# Side-chain swaps in a minibinder against ribosomal protein bS6

The target is small ribosomal subunit protein bS6, from Bacillota.

Target sequence: MRKYEAVFIFAPSVDEERRNGLIERFKGIIETNGSLLSIDEWGSRKLAYEIDDLTEGYYILLNIEAGSDVIDEIDRVTRITDGIIRHMIVREDEK

Starting binder: PEIYFIEVPNEKLLKIALAEIMHDLPPDAIVVWLVGGQWYLVYRDDEGEFVLKKVEGEPEEMKYARPYPIDKKKLQ

Modelled complex:
């Protein structure tokens, strides 16, 4: 088990109901081998760097403690999910 | 490997910038971050996972780093 931070950027066209449904799906995946520690909704923000002509996104941070199998599955699901522009899953170096 | 440098004011903006840029870089890229006076390295490990490493003082990688072109007006 390791601690991860996962940042998701949703397209502006994705409404709250769909975002909530996707987060519930991720929680289900996480709970197969880990725990969702917190959800931090940062909301709509301008992108610091324009990507594919998009200038805004909706940002959500998940704090996760899980095995790498969970992280691989989240990564896989994210890549095939319409409406997620970017994601970044990073673990902190433990000292 | 390509080495970049980015400065952001705080850790929230670090996470925002990471999500926007890291997947657009070569898989062996290393990014040196300065975040409110704290140095970090972000890189992929041998298994392909992104690692955020807090480091004390300016890392050696900074000698080879190029500034990453980011619109600082969008970092808040």
């Amino acid at each position: 088990m390791r601690k991860y931070e996962a940042v998701f950027i949703f397209a502006p066209s994705v409404d709250e109901e769909r975002r909530n449904g996707l987060i519930e799906r991720f929680k289900g995946i996480i709970e197969t081998n880990g725990s969702l520690l917190s959800i931090d909704e940062w909301g709509s923000r301008k992108l610091a760097y324009e990507i594919d002509d998009l200038t805004e996104g909706y940002y959500i941070l998940l704090n996760i403690e899980a095995g790498s199998d969970v992280i691989d599955e989240i990564d896989r699901v994210t890549r095939i999910t319409d409406g997620i522009i970017r994601h970044m899953i990073v673990r902190e170096d433990e000292k | 490997p390509e080495i970049y440098f980015i400065e952001v004011p705080n850790e929230k903006l670090l996470k925002i910038a990471l999500a926007e840029i890291m997947h657009d870089l070569p898989p062996d890229a290393i990014v040196v971050w300065l975040v409110g006076g704290q140095w970090y390295l972000v890189y992929r490990d041998d298994e392909g996972e992104f690692v955020l490493k807090k480091v004390e003082g300016e890392p050696e990688e900074m000698k080879y780093a190029r500034p990453y072109p980011i619109d600082k007006k969008k970092l808040q």

Every structure and binding outcome here comes from prediction, and none has been measured.

## 1. H23Q, D46E and F50L

What happens when the starting binder takes these swaps together? Its H23 hydrogen-bonds to the backbone of target H87, D46 has no steady contact, and F50 rests on target M88 and V90.

The combination is predicted to boost binding and becomes the baseline for further swaps. L50 keeps the old contacts, Q23 adds target R86, and binder D24 gains a hydrogen bond to target Y49. No single swap can be credited.

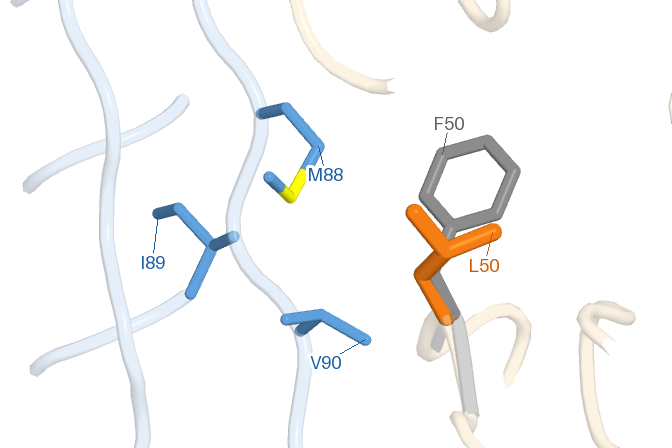
F50L beside target M88, I89 and V90, with the old side chain gray, the new one orange and target residues blue. Throughout, dashed lines are the polar contacts of just the one model drawn; a bond that most other predictions lack is treated as absent in the text.

## 2. E20N

How does asparagine compare with binder E20, a helix residue that touches target L47 and hydrogen-bonds to A48, Y49, Y59 and R86?

The predicted effect is positive, and N20 joins the baseline. It loses the L47 contact but keeps the hydrogen bonds. A shorter, uncharged side chain may satisfy these partners without the cost of burying a charge.

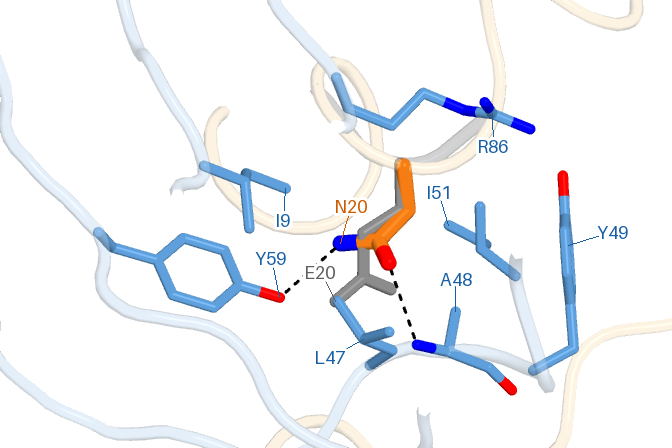
E20N among target L47, A48, Y49, Y59 and R86.

## 3. Q23H

What if binder Q23, which touches target R86 and hydrogen-bonds to H87, returns to histidine?

This candidate is predicted to be neutral, so Q23 stays. Histidine still meets R86 but drops the bonds to H87, suggesting that they contribute little.

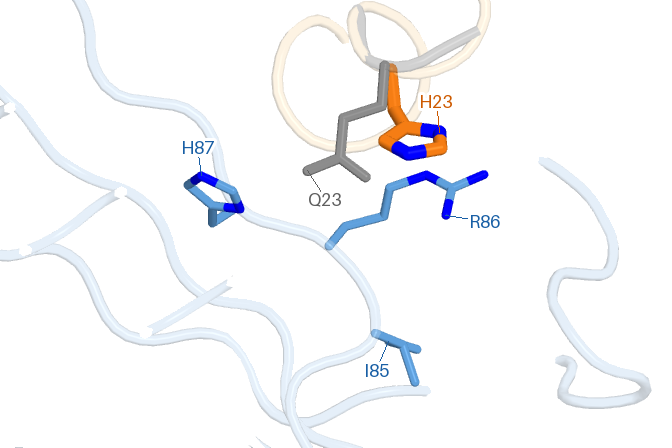
Q23H near target I85, R86 and H87.

## 4. L18F, I21V and L52V

What comes of reshaping these hydrophobic residues? Binder L18 touches target M88, I21 touches target Y49, and L52 pairs its backbone with target R91 and D93.

The candidate is predicted to destabilize the complex severely and is set aside. Those contacts all persist, and V52 adds target V90, so they do not explain the loss. Phenylalanine may fit poorly, but its effect is not isolated.

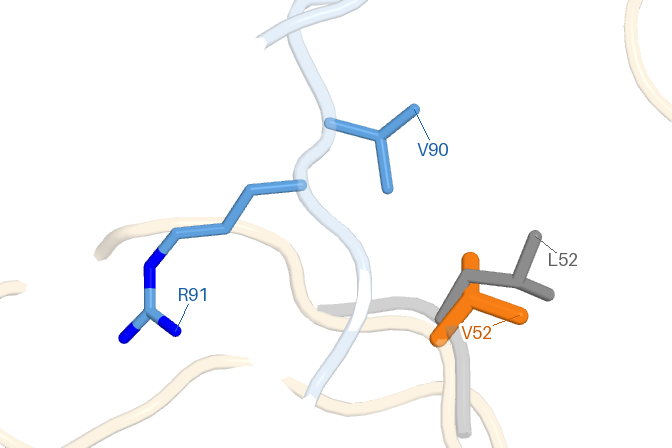
L52V beside target V90 and R91.

## 5. L75H

Does histidine suit the loop position where binder L75 leans on target A48?

The swap is predicted to diminish binding, and leucine remains. H75 only grazes target D53, the binder shifts, and its I16 loses target R45. Leucine probably helps hold the binder in place through its nonpolar contact.

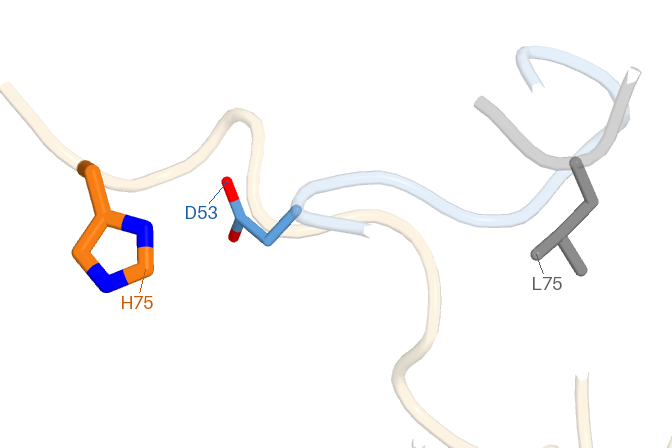
L75H near target D53, with the old binder laid onto the new pose.

## 6. L50M

Can methionine stand in for binder L50, which lies against target M88 and V90?

Predicted binding is essentially unchanged, and the baseline stands. M50 keeps V90 and the backbone pairing with target R91. It leaves M88, which binder A19 and M22 now touch, perhaps compensating.

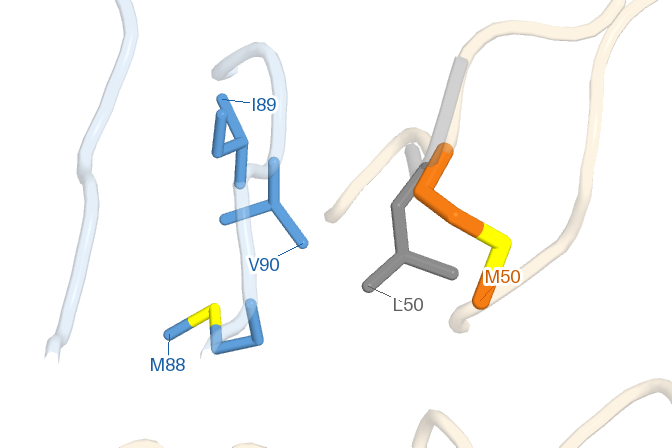
L50M beside target M88, I89 and V90.

## 7. Q23M

What does a nonpolar side chain do in place of binder Q23, with its contacts to target R86 and H87?

The predicted effect is neutral, so the swap is not kept. Methionine touches R86 without bonding to H87, another sign that those hydrogen bonds are dispensable.

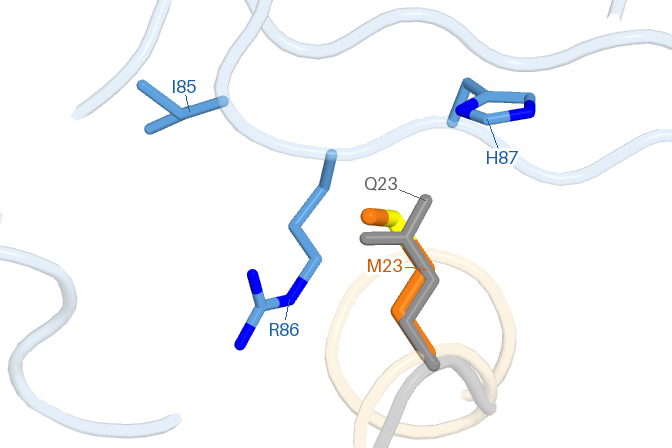
Q23M near target I85, R86 and H87.

## 8. K12W

Binder K12 touches target W42 and sits near the like charge of target R45. How does tryptophan fare there?

It is predicted to be deleterious, and K12 stays. W12 contacts both residues and removes the charge pairing, but binder K15 trades target M88 for W42, and binder Q23 loses a hydrogen bond to target H87. The bulky ring may disturb its neighbours more than the charge relief helps.

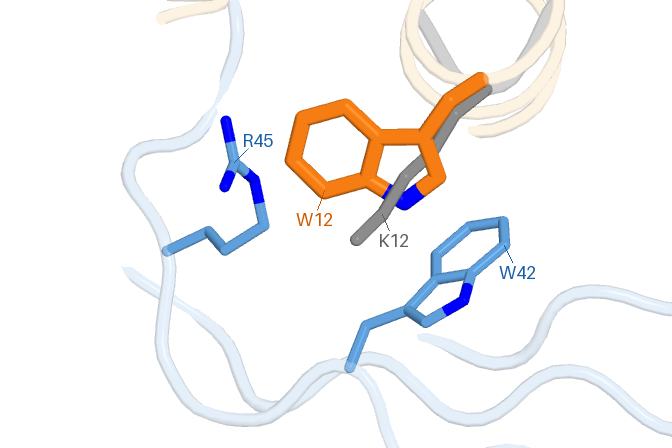
K12W beside target W42 and R45.

## 9. L18W

What follows when binder L18, lying against target M88, becomes tryptophan?

The predicted effect is strongly negative, so leucine is retained. W18 still touches M88, while binder Q23 loses its bonds to target H87. Losing those was tolerated before, so a likelier cause is a rigid ring too large for this site.

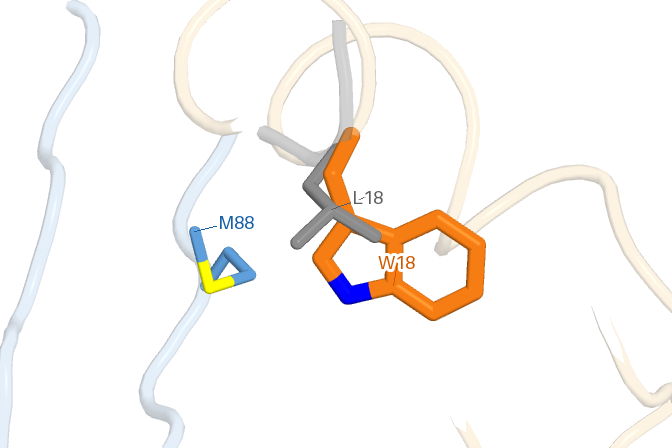
L18W next to target M88.

## 10. L18M and L50W

Binder L18 and L50 both touch target M88, and L50 also meets V90. What if they become methionine and tryptophan?

Together they are predicted to leave binding about the same, and neither is adopted. Both keep their contacts, while binder M22 gains M88 and binder K15 loses it. Position 50 seems to have room for a ring, and position 18 for a flexible chain, though opposing effects could cancel.

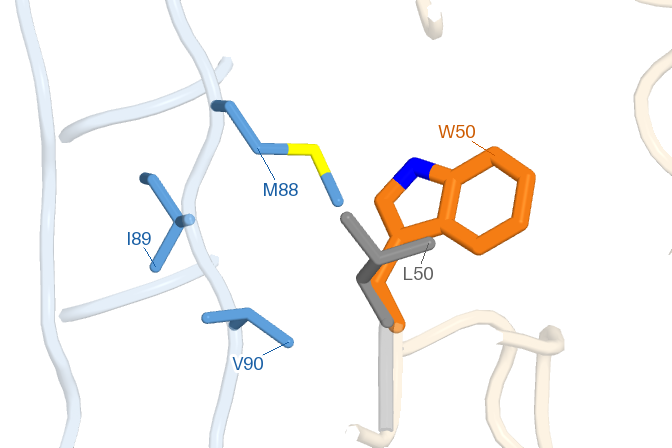
L50W beside target M88, I89 and V90.

## 11. M22V and Q23H

How does the helix respond to swaps at binder M22, which has no steady target contact, and Q23, which meets target R86 and H87?

This candidate is predicted to stabilize the complex, and both swaps enter the baseline. V22 settles against target M88, while H23 keeps only R86. Since Q23H alone is neutral on the same background, valine probably supplies the gain by fitting a compact hydrophobic group against M88.

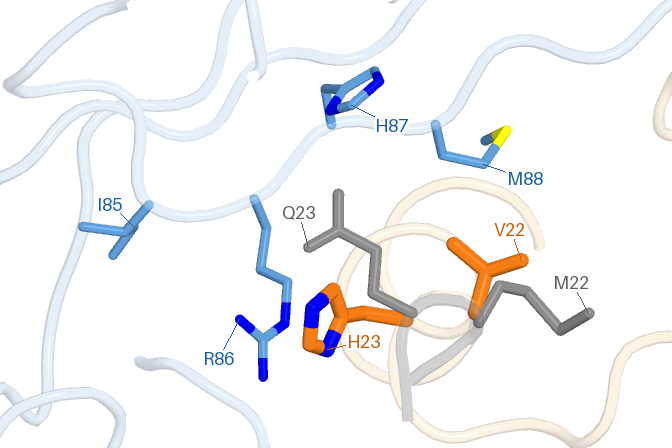
M22V and Q23H near target I85, R86, H87 and M88.

## 12. Y43N

Binder Y43 hydrogen-bonds from its strand to target D93. What does the shorter asparagine do?

The swap is predicted to be neutral, and Y43 remains. N43 has no steady target contact, while binder L50 and L52 pick up target I89 and E92, respectively. The lost bond may be minor, or offset by this packing.

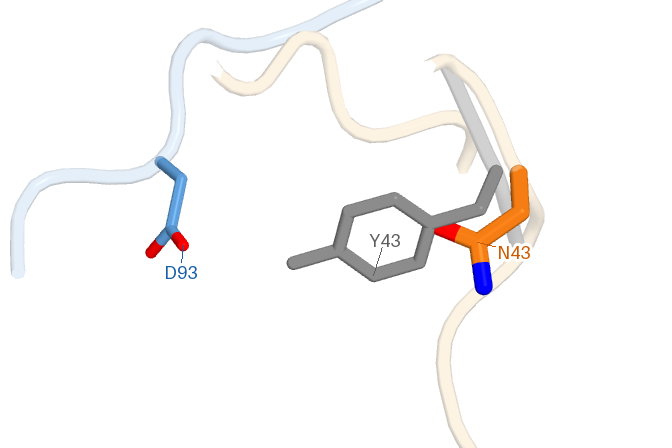
Y43N near target D93.

## 13. I70M

What results from placing methionine at binder I70, a loop residue touching target A48?

Little change in binding is predicted, so the baseline holds. M70 also reaches target Y49, and binder Y68 and D71 gain hydrogen bonds to target Y49 and A48, respectively. The contacts do not explain why these additions bring no benefit.

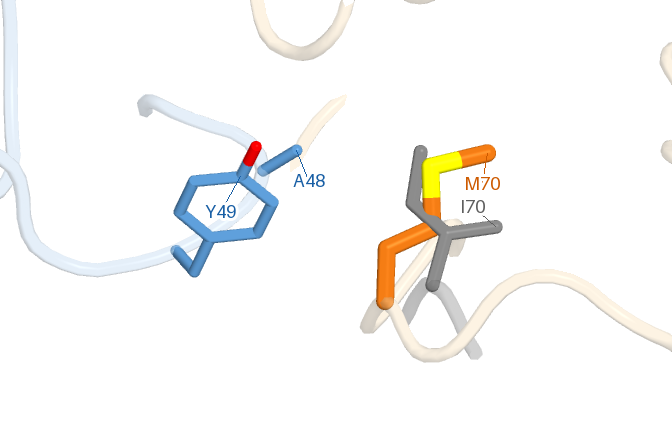
I70M beside target A48 and Y49.

## 14. N20M and K74M

How do methionines compare with binder N20, whose side chain hydrogen-bonds to target A48 and Y59, and binder K74, which touches target K46?

The pair is predicted to diminish binding and is dropped. M20 spreads onto target I9, Y49 and I51 but loses those bonds, and M74 moves to A48. Binder D24 also loses its salt bridge to target R86. Extra packing seems a poor exchange for polar contacts, though either swap could be responsible.

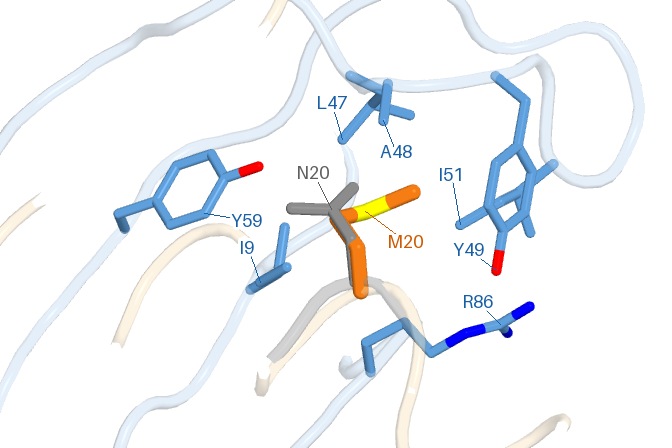
N20M among target I9, L47, A48, Y49, I51, Y59 and R86.

## 15. D24E and L75A

Binder D24 bonds to target Y49 and R86, while binder L75 touches target A48 and hydrogen-bonds through its backbone to target R45. What if the first grows and the second shrinks?

The predicted effect is negative, and neither swap is kept. Both positions lose steady contact, the binder shifts, and its N20 parts from A48. The shift echoes L75H, hinting at a lost leucine anchor, but the longer acid may also contribute.

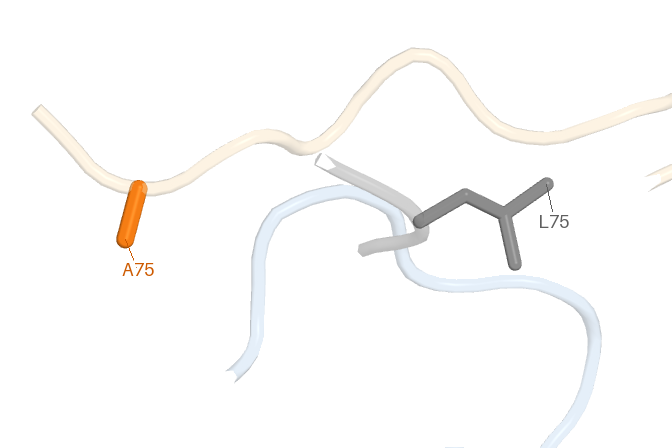
L75A, with the old binder laid onto the new pose.

## 16. P9D, N20E and H23Q

What do these swaps do together? Binder P9 has no steady target contact, N20 hydrogen-bonds to target A48, Y49, Y59 and R86, and H23 touches target R86.

The candidate is predicted to be deleterious, leaving the baseline unchanged. D9 makes no steady contact, and E20 and Q23 keep the existing ones, but binder L75 loses its backbone bond to target R45. The result fits the earlier preference for asparagine over glutamate, without isolating it.

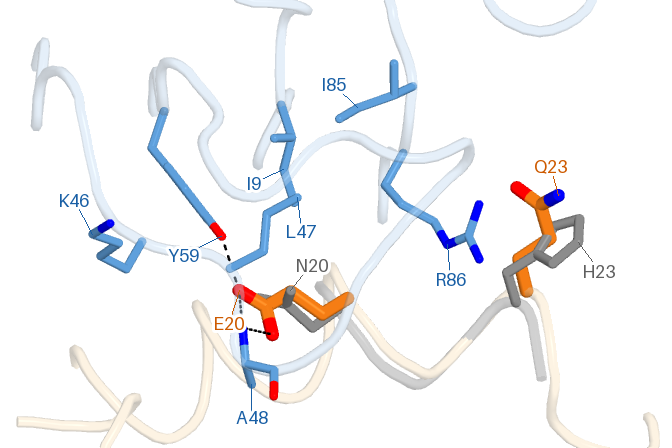
N20E and H23Q among target L47, A48, Y59 and R86.

## Which design ranks highest?

Candidate 11 does, carrying E20N, M22V, D46E and F50L, with position 23 back at histidine. It is predicted to bind far better than the start, with a confidently modelled interface.

Final binder: PEIYFIEVPNEKLLKIALANIVHDLPPDAIVVWLVGGQWYLVYRDEEGELVLKKVEGEPEEMKYARPYPIDKKKLQ

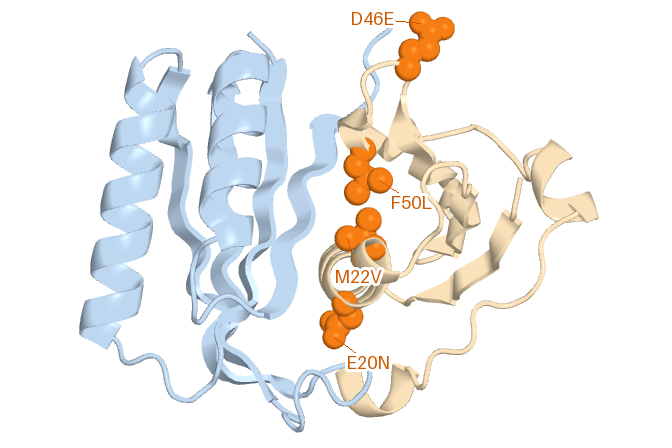
The whole final complex, with the target pale blue, the binder pale orange and side chains that differ from the start as orange spheres.

## What does this target want from a binder?

The predictions favor a helix with modest aliphatic side chains against target M88: valine at binder position 22, and leucine or perhaps methionine at 18. At binder position 20 they favor short, neutral asparagine, bonded to target A48 and Y59. Binder D24 supplies a salt bridge to target R86, while position 23 accepts histidine, glutamine or methionine.

They also favor keeping the binder strand at positions 50 to 52 paired with the backbone of target R91 and D93, with a hydrophobic residue of varied size at 50. In the loop, binder L75 appears to anchor the pose at target A48.

The predictions argue against tryptophan at binder position 12 and especially 18, glutamate at 20, and histidine at 75. Methionine at 20, glutamate at 24 and alanine at 75 are also suspect, though each appears only alongside another swap.